The target is an acyl carrier protein from Nocardioides.

Target sequence: MTSAPHDDVHADIAELLAQIIEVPVSEITPQARFVEDLAVDSLSLLELVIGIEERFGVVIPDSEVIGLVRVEDATTYVVRAAV

Starting minibinder: MRRRRLKRLIRLLRDPKRAERILRLLRVMVEVYEESGEEEELTSIFSPEILSFMKSWFARGGSIEEFWREFERLLEEEIEEEEEQ

Modelled complex:
Amino acid sequence: MTSAPHDDVHADIAELLAQIIEVPVSEITPQARFVEDLAVDSLSLLELVIGIEERFGVVIPDSEVIGLVRVEDATTYVVRAAV
Amino acid sequence: MRRRRLKRLIRLLRDPKRAERILRLLRVMVEVYEESGEEEELTSIFSPEILSFMKSWFARGGSIEEFWREFERLLEEEIEEEEEQ
Repeated sequence: MTSAPHDDVHADIAELLAQIIEVPVSEITPQARFVEDLAVDSLSLLELVIGIEERFGVVIPDSEVIGLVRVEDATTYVVRAAV
Repeated sequence: MRRRRLKRLIRLLRDPKRAERILRLLRVMVEVYEESGEEEELTSIFSPEILSFMKSWFARGGSIEEFWREFERLLEEEIEEEEEQ
């Protein structure tokens, strides 16, 4: 159990998001804010949530979805939920 | 911008594995934006006609099949109107 699971999860999430909003994956850092930094809109966030749930086999509760501000918020949830 | 977003939503809704989940998430988003007073984001994506339909359907708790059929139709009509301009 190393930091690799967190980094791997971030890389997968960043790849998903990069495809959705059509930006280079390098722009999607853990600290990047979905709205303020990446201009992610509500539909793109929905698409990301669906992709994460399918990719990792998790369910993100509605209350957690509305709390997603930074990319790392999604990563942290997935790491904890996929245990 | 709006046209591209609408086309993505139609694609997502046509996938039967995802449609029910997407509709539940849309309901949550509409409720959150109404409660916060931030409806401007919703109107940047959905026309007033479509948004009115969504709110009405969510309020009465209609069937998923009914929502899917009417929502997809309304979205396609809006995309066609934008293309004619």

Nothing here was measured: all structures and all effects on binding are computed predictions.

What does L9M + R18M + I45N do to the starting binder? Its Leu9 and Ile45 both pack on target Leu43, while its Arg18 lies against target Ile50 and forms a salt bridge with Glu54.

Result: The mutant is predicted to weaken binding, and no reliable pose emerges. A polar asparagine beside target Leu43 and the loss of arginine's charge are plausible costs, but neither is tested alone.

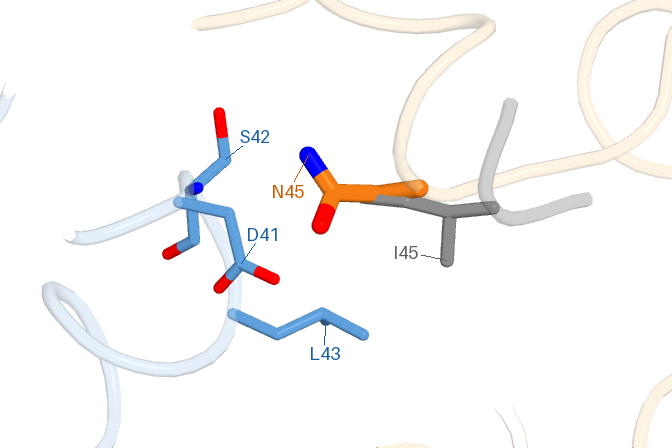
I45N near target Asp41, Ser42 and Leu43, with the old side chain gray, the new one orange and target residues blue. Each close-up shows one of several predicted models, with close polar atoms joined by dashes; the discussion ignores those that don't recur across predictions.

How does R5K + R18S + L25N fare? Binder Arg5 pairs with target Asp41 and touches Leu43, Arg18 reaches target Ile50 and Glu54, and Leu25 sits among target Leu46, Val49, Ile50 and Val65.

Result: Predicted binding is about unchanged, so the starting design remains the parent. Lys5 keeps the salt bridge, Ser18 only grazes target Ile50, and Asn25 packs on just target Leu46. Binder Arg21 also gains contact with that leucine, which may partly offset the losses.

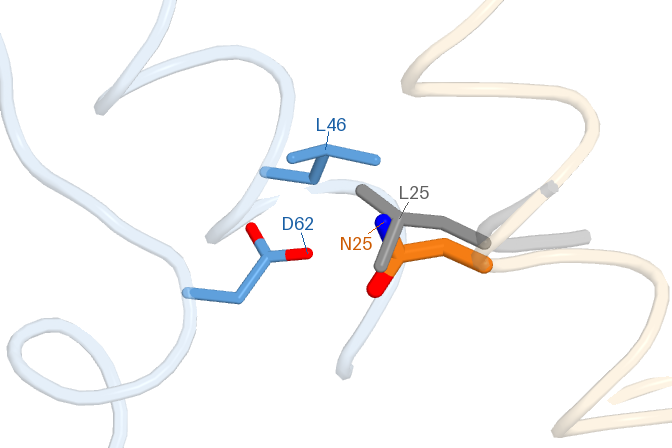
L25N with target Leu46 and Asp62, the old binder superimposed on the new pose.

What about R21Y + L25M? Beside Leu25's hydrophobic patch, binder Arg21 packs on target Ile50, forms salt bridges with Glu53 and Asp62, and hydrogen-bonds to the Ile60 backbone.

Result: This pair is predicted to weaken binding greatly, leaving no dependable pose. Tyrosine cannot balance those acidic side chains, a likely problem, though Met25 may contribute.

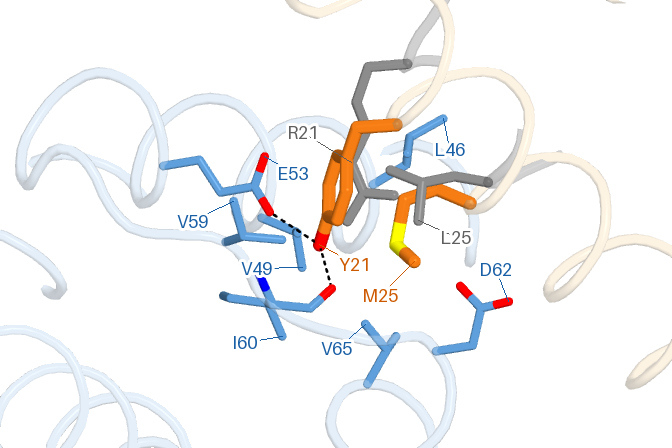
R21Y + L25M among target Leu46, Val49, Glu53, Asp62 and Val65.

What happens with R18K + E41M + I45V? Binder Arg18 pairs with target Glu54, binder Glu41 hydrogen-bonds to the target Ser42 backbone, and binder Ile45 rests on target Leu43.

Result: The edits are predicted to strengthen binding greatly, and this mutant becomes the parent. Met41 packs on target Val35 and Asp41, and its backbone hydrogen-bonds with target Ser42. Val45 touches target Asp41 as well as Leu43, and Lys18 keeps the salt bridge. Replacing a negative charge near target Asp41 with a hydrophobic side chain probably helps, although the edits share the credit.

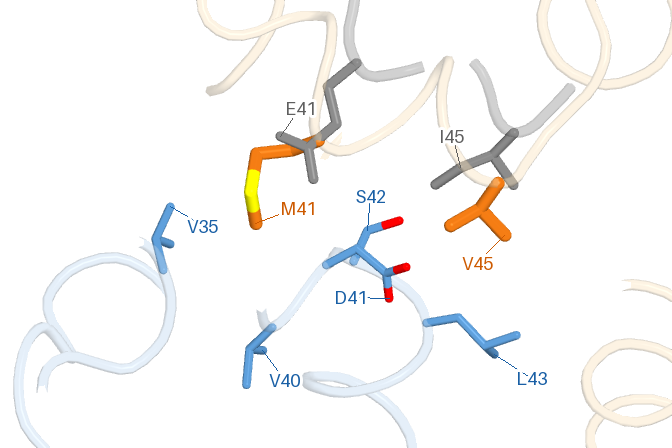
E41M + I45V beside target Val35, Asp41, Ser42 and Leu43.

Where does L9I + R24V lead? Binder Leu9 packs on target Leu43, and binder Arg24 only brushes target Asp62.

Result: It is predicted to weaken binding sharply. Ile9 touches target Leu43 and Glu47, and Val24 stays marginal, but binder Arg5 loses target Leu43 and Ser44. Isoleucine's branching may shift the first helix, and removing a positive charge near the acidic target could also hurt.

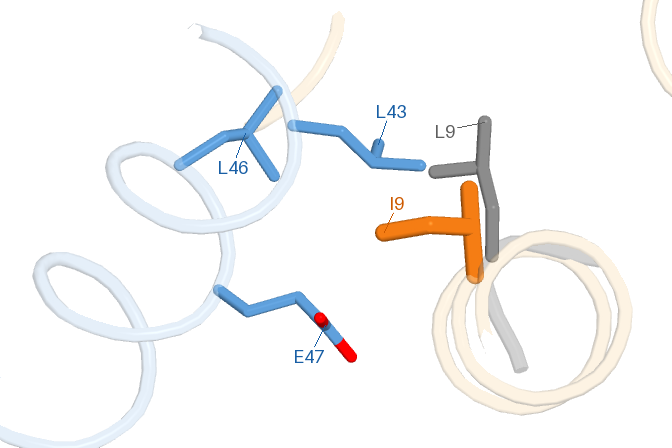
L9I with target Leu43, Leu46 and Glu47.

What follows from L42S + V45M + F46N? Binder Leu42 and Phe46 have only glancing contact with target Ser42, while binder Val45 packs on target Asp41 and Leu43.

Result: The mutant is predicted to weaken binding severely, and its pose is uncertain. The leucine and phenylalanine may support the binder's own fold in a way small polar residues cannot, or methionine may be too long for position 45.

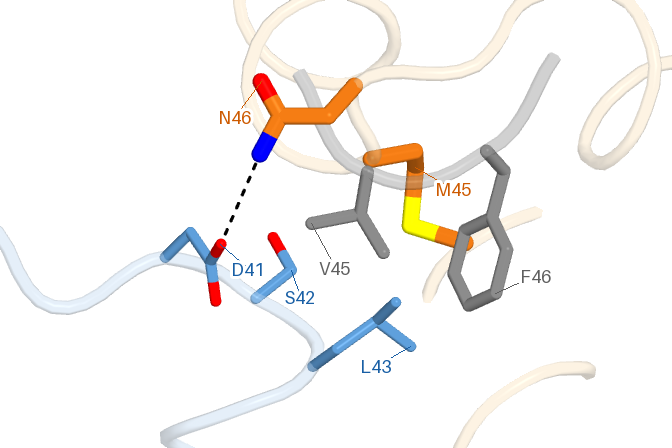
V45M + F46N near target Asp41, Ser42 and Leu43.

How does R8H + L25F + V32I compare? Binder Arg8 pairs with target Glu47 and hydrogen-bonds to the Ile20 backbone. Binder Leu25 now touches target Leu46, Val49 and Val65, and binder Val32 meets target Ile66.

Result: This set is predicted to weaken binding markedly. His8 merely rests on target Glu47, without either polar link, while Ile32 keeps its contact. Phe25 trades target Val49 for Ser42 and Leu45, and binder Lys18 and Arg21 lose target Ile50, suggesting that the ring displaces the second helix.

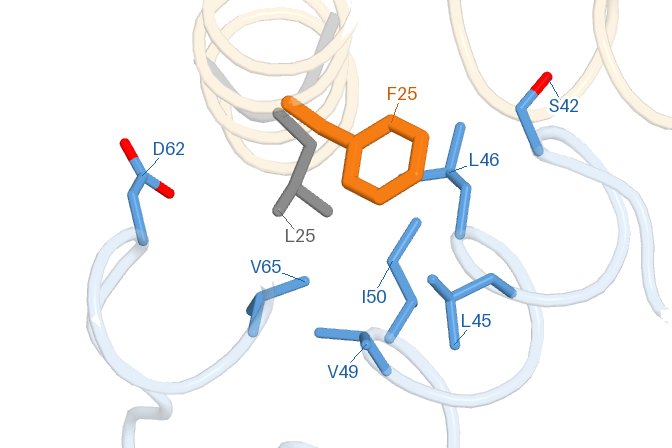
L25F among target Ser42, Leu45, Leu46, Val49 and Val65.

What does L12F + R21Y + L42N bring? Binder Leu12 and Leu42 lightly touch target Glu47 and Ser42, respectively, and Arg21 bridges target Glu53 and Asp62.

Result: It is predicted to weaken binding drastically, with no trustworthy pose. Both Tyr21 mutants behave this way, which points to the arginine's importance without isolating it.

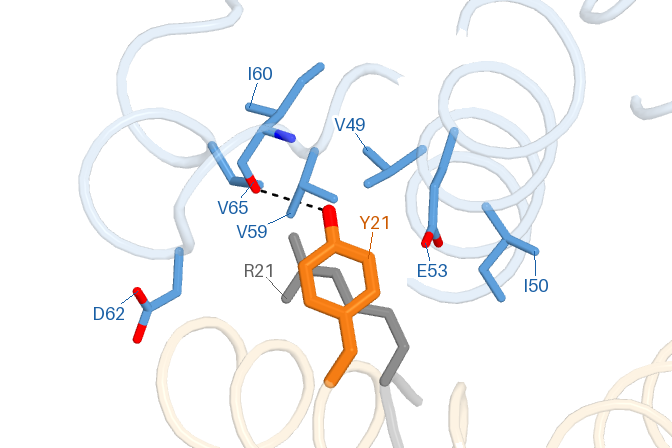
R21Y facing target Ile50, Glu53, Ile60 and Asp62.

And L25Y + M41R + F46H? Binder Leu25 occupies the hydrophobic patch, Met41 engages target Val35, Asp41 and Ser42, and Phe46 skims target Ser42.

Result: The combination is predicted to weaken binding greatly. Arg41 retains only target Val35, losing the backbone hydrogen bonds, and His46 remains peripheral. Tyr25 gives up target Val49 for Ser42, and binder Arg21 again loses target Ile50, consistent with a ring fitting poorly here.

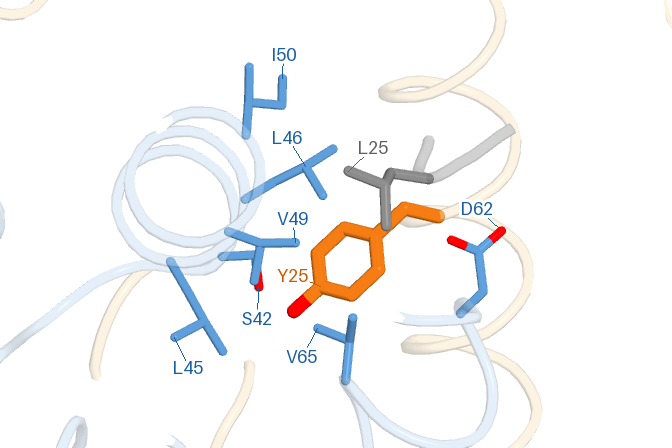
L25Y with target Ser42, Leu46, Val49 and Val65.

What is the effect of L25I + V28A + V32L? Along the binder's second helix, Leu25 touches target Leu46, Val49 and Val65, Val28 touches target Asp62 and Ile66, and Val32 also meets that isoleucine.

Result: These edits are predicted to weaken binding. Ile25 misses target Val65, Ala28 scarcely reaches its partners, and Leu32 stays on target Ile66. Binder Met41 loses its backbone-to-backbone bond with target Ser42, so the altered shapes may shift how the binder sits.

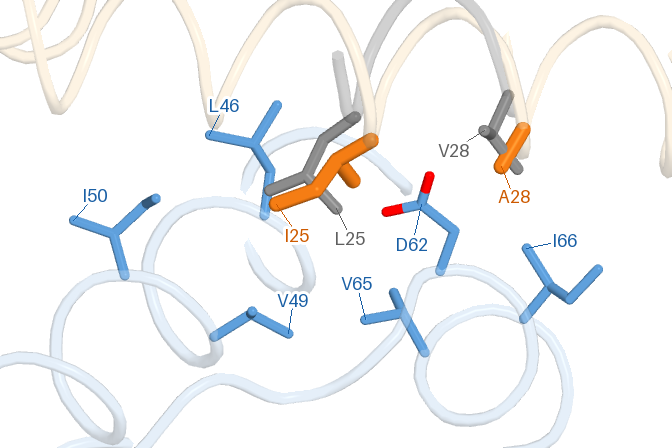
L25I + V28A near target Leu46, Val49, Asp62, Val65 and Ile66.

How does the parent respond to L12R + L26F + L42I? Binder Leu26 packs on target Leu46, while Leu12 and Leu42 just graze target Glu47 and Ser42.

Result: The mutant is predicted to weaken binding substantially. Arg12 gains a salt bridge with target Glu54, and Phe26 and Ile42 keep the old contacts, but binder Arg8 loses the target Ile20 backbone. The new ion pair may come at the expense of the first helix's placement.

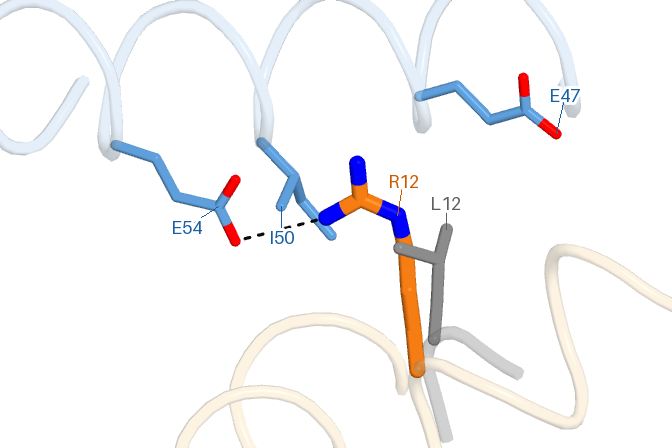
L12R with target Glu47, Ile50 and Glu54.

What comes of L12R + L25F + V28L? Binder Leu12 lies at the edge of target Glu47, Leu25 sits on target Leu46, Val49 and Val65, and Val28 on target Asp62 and Ile66.

Result: This too is predicted to weaken binding greatly. Arg12 only brushes target Ile50, Phe25 swaps target Val49 for Leu45, and Leu28 adds target Val65. Binder Arg21 loses its salt bridge to target Asp62, and Arg8 again loses the target Ile20 backbone. The added bulk probably disturbs these polar links.

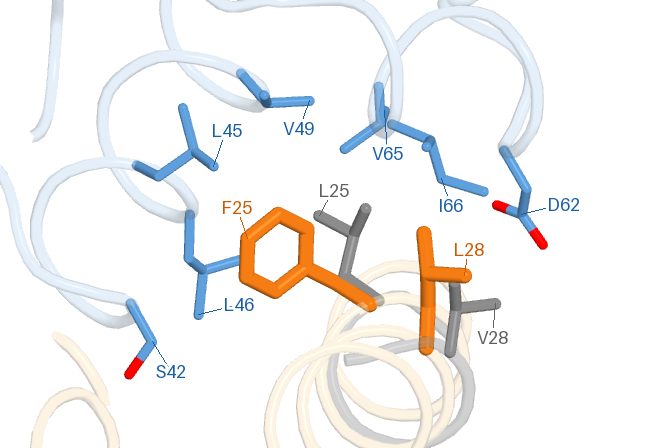
L25F + V28L against target Leu45, Leu46, Asp62, Val65 and Ile66.

What does K18R + L23T do? Binder Lys18 packs on target Ile50 and pairs with Glu54, while binder Leu23 has no lasting target contact.

Result: The pair is predicted to strengthen binding and is carried forward as the parent. The restored Arg18 has the same partners as lysine, and Thr23 stays off the target, so the contacts do not explain the gain.

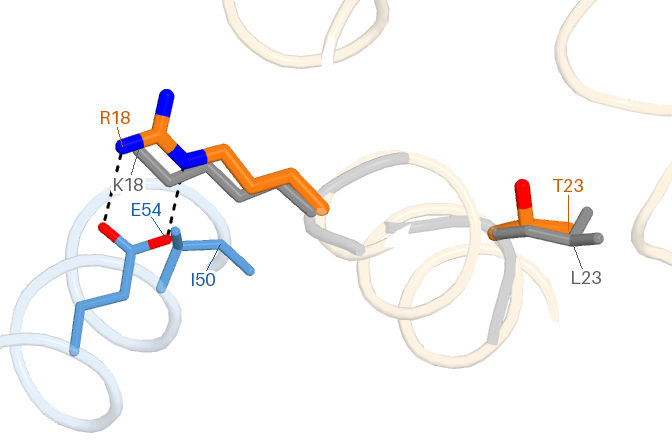
K18R + L23T, shown with target Ile50 and Glu54.

How does V28A + V32A + E83A turn out? Binder Val28 touches target Asp62 and Ile66, Val32 touches the same isoleucine, and Glu83 makes no steady contact.

Result: The mutant is predicted to strengthen binding and takes over as parent. Ala28 keeps target Asp62, Ala32 keeps target Ile66, and Ala83 remains uninvolved. Small, helix-favoring alanines may let the second helix settle closer, and shedding a negative charge may suit this acidic target. V28A also appeared in a weaker mutant, so its context likely matters.

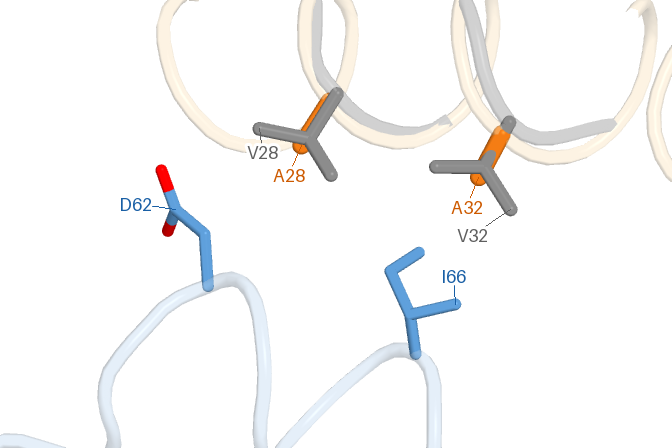
V28A + V32A opposite target Asp62 and Ile66.

What about R5K + L6H + R27A? Binder Arg5 pairs with target Asp41, packs on Leu43 and hydrogen-bonds to Ser44. Binder Leu6 and Arg27 have no persistent target contacts.

Result: They are predicted to weaken binding sharply. Lys5 keeps target Asp41 and Leu43 but loses Ser44, and binder Tyr33 loses target Ile66. Since R5K was tolerated in an earlier mutant, His6 and Ala27 may be acting through the binder's fold or charge, though neither engages the target.

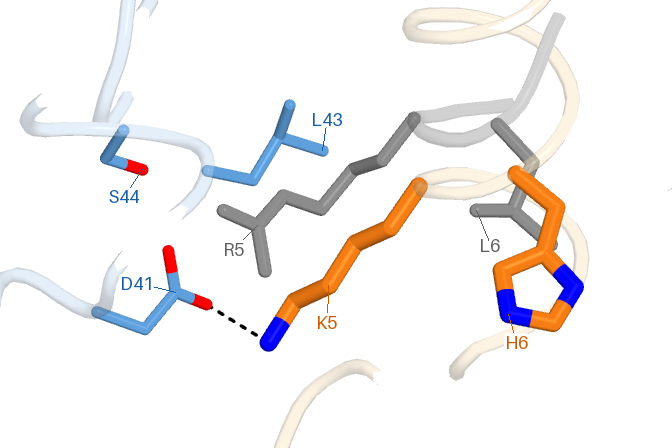
R5K + L6H near target Asp41, Leu43 and Ser44.

What changes with I22L + L42H + F46I? Binder Ile22 packs on target Leu46 and Ile50, while binder Leu42 and Phe46 barely reach target Ser42.

Result: The mutant is predicted to weaken binding greatly. Leu22 keeps both partners, and His42 and Ile46 remain marginal. Binder Arg5 loses target Leu43 and Ser44, and Met29 loses target Leu45, hinting at an indirect change in the binder's packing.

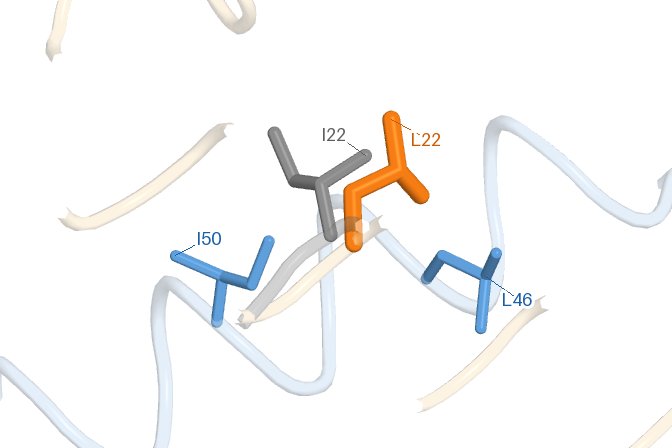
I22L with target Leu46 and Ile50.

The best design is the V28A + V32A + E83A mutant, which also inherits L23T + E41M + I45V and is back to arginine at position 18. It is predicted to bind much more strongly than the starting design, with a confidently modelled interface.

Final sequence: MRRRRLKRLIRLLRDPKRAERITRLLRAMVEAYEESGEEEMLTSVFSPEILSFMKSWFARGGSIEEFWREFERLLEEEIEEEAEQ

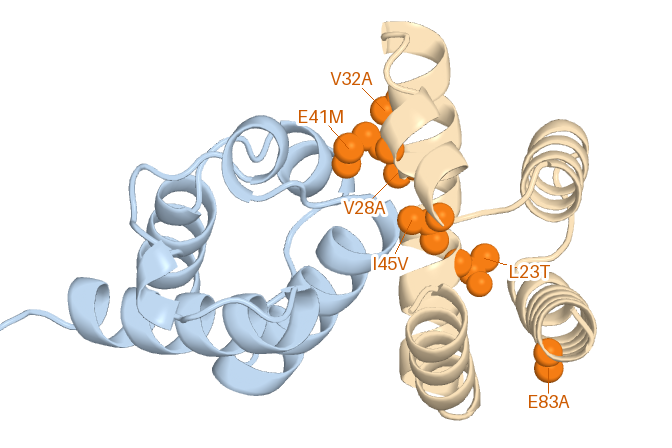
The final complex, with the target pale blue, the binder pale orange and side chains that differ from the start as orange spheres.

What does this target want from a binder? The predictions favor a hydrophobic center ringed by positive charge. Binder Leu9 and Val45 cover target Leu43, while binder Ile22, Leu25, Leu26 and Met29 gather around target Leu46. Around them, binder Arg4, Arg5, Arg8 and Arg18 pair with target Glu22, Asp41, Glu47 and Glu54, respectively, and Arg21 spans target Glu53 and Asp62. Binder position 41 is best served by methionine, lying against target Val35 with its backbone bonded to target Ser42. Alanines suffice at binder positions 28 and 32, facing target Asp62 and Ile66.

Because the edits came in groups, the cautions are inferences. The predictions argue against aromatic rings at binder positions 21 and 25, extra bulk at 12 and 28, and giving up Arg8. They also favor keeping binder Leu42 and Phe46: these hardly touch the target, yet every mutant that changed either is predicted to bind much more weakly.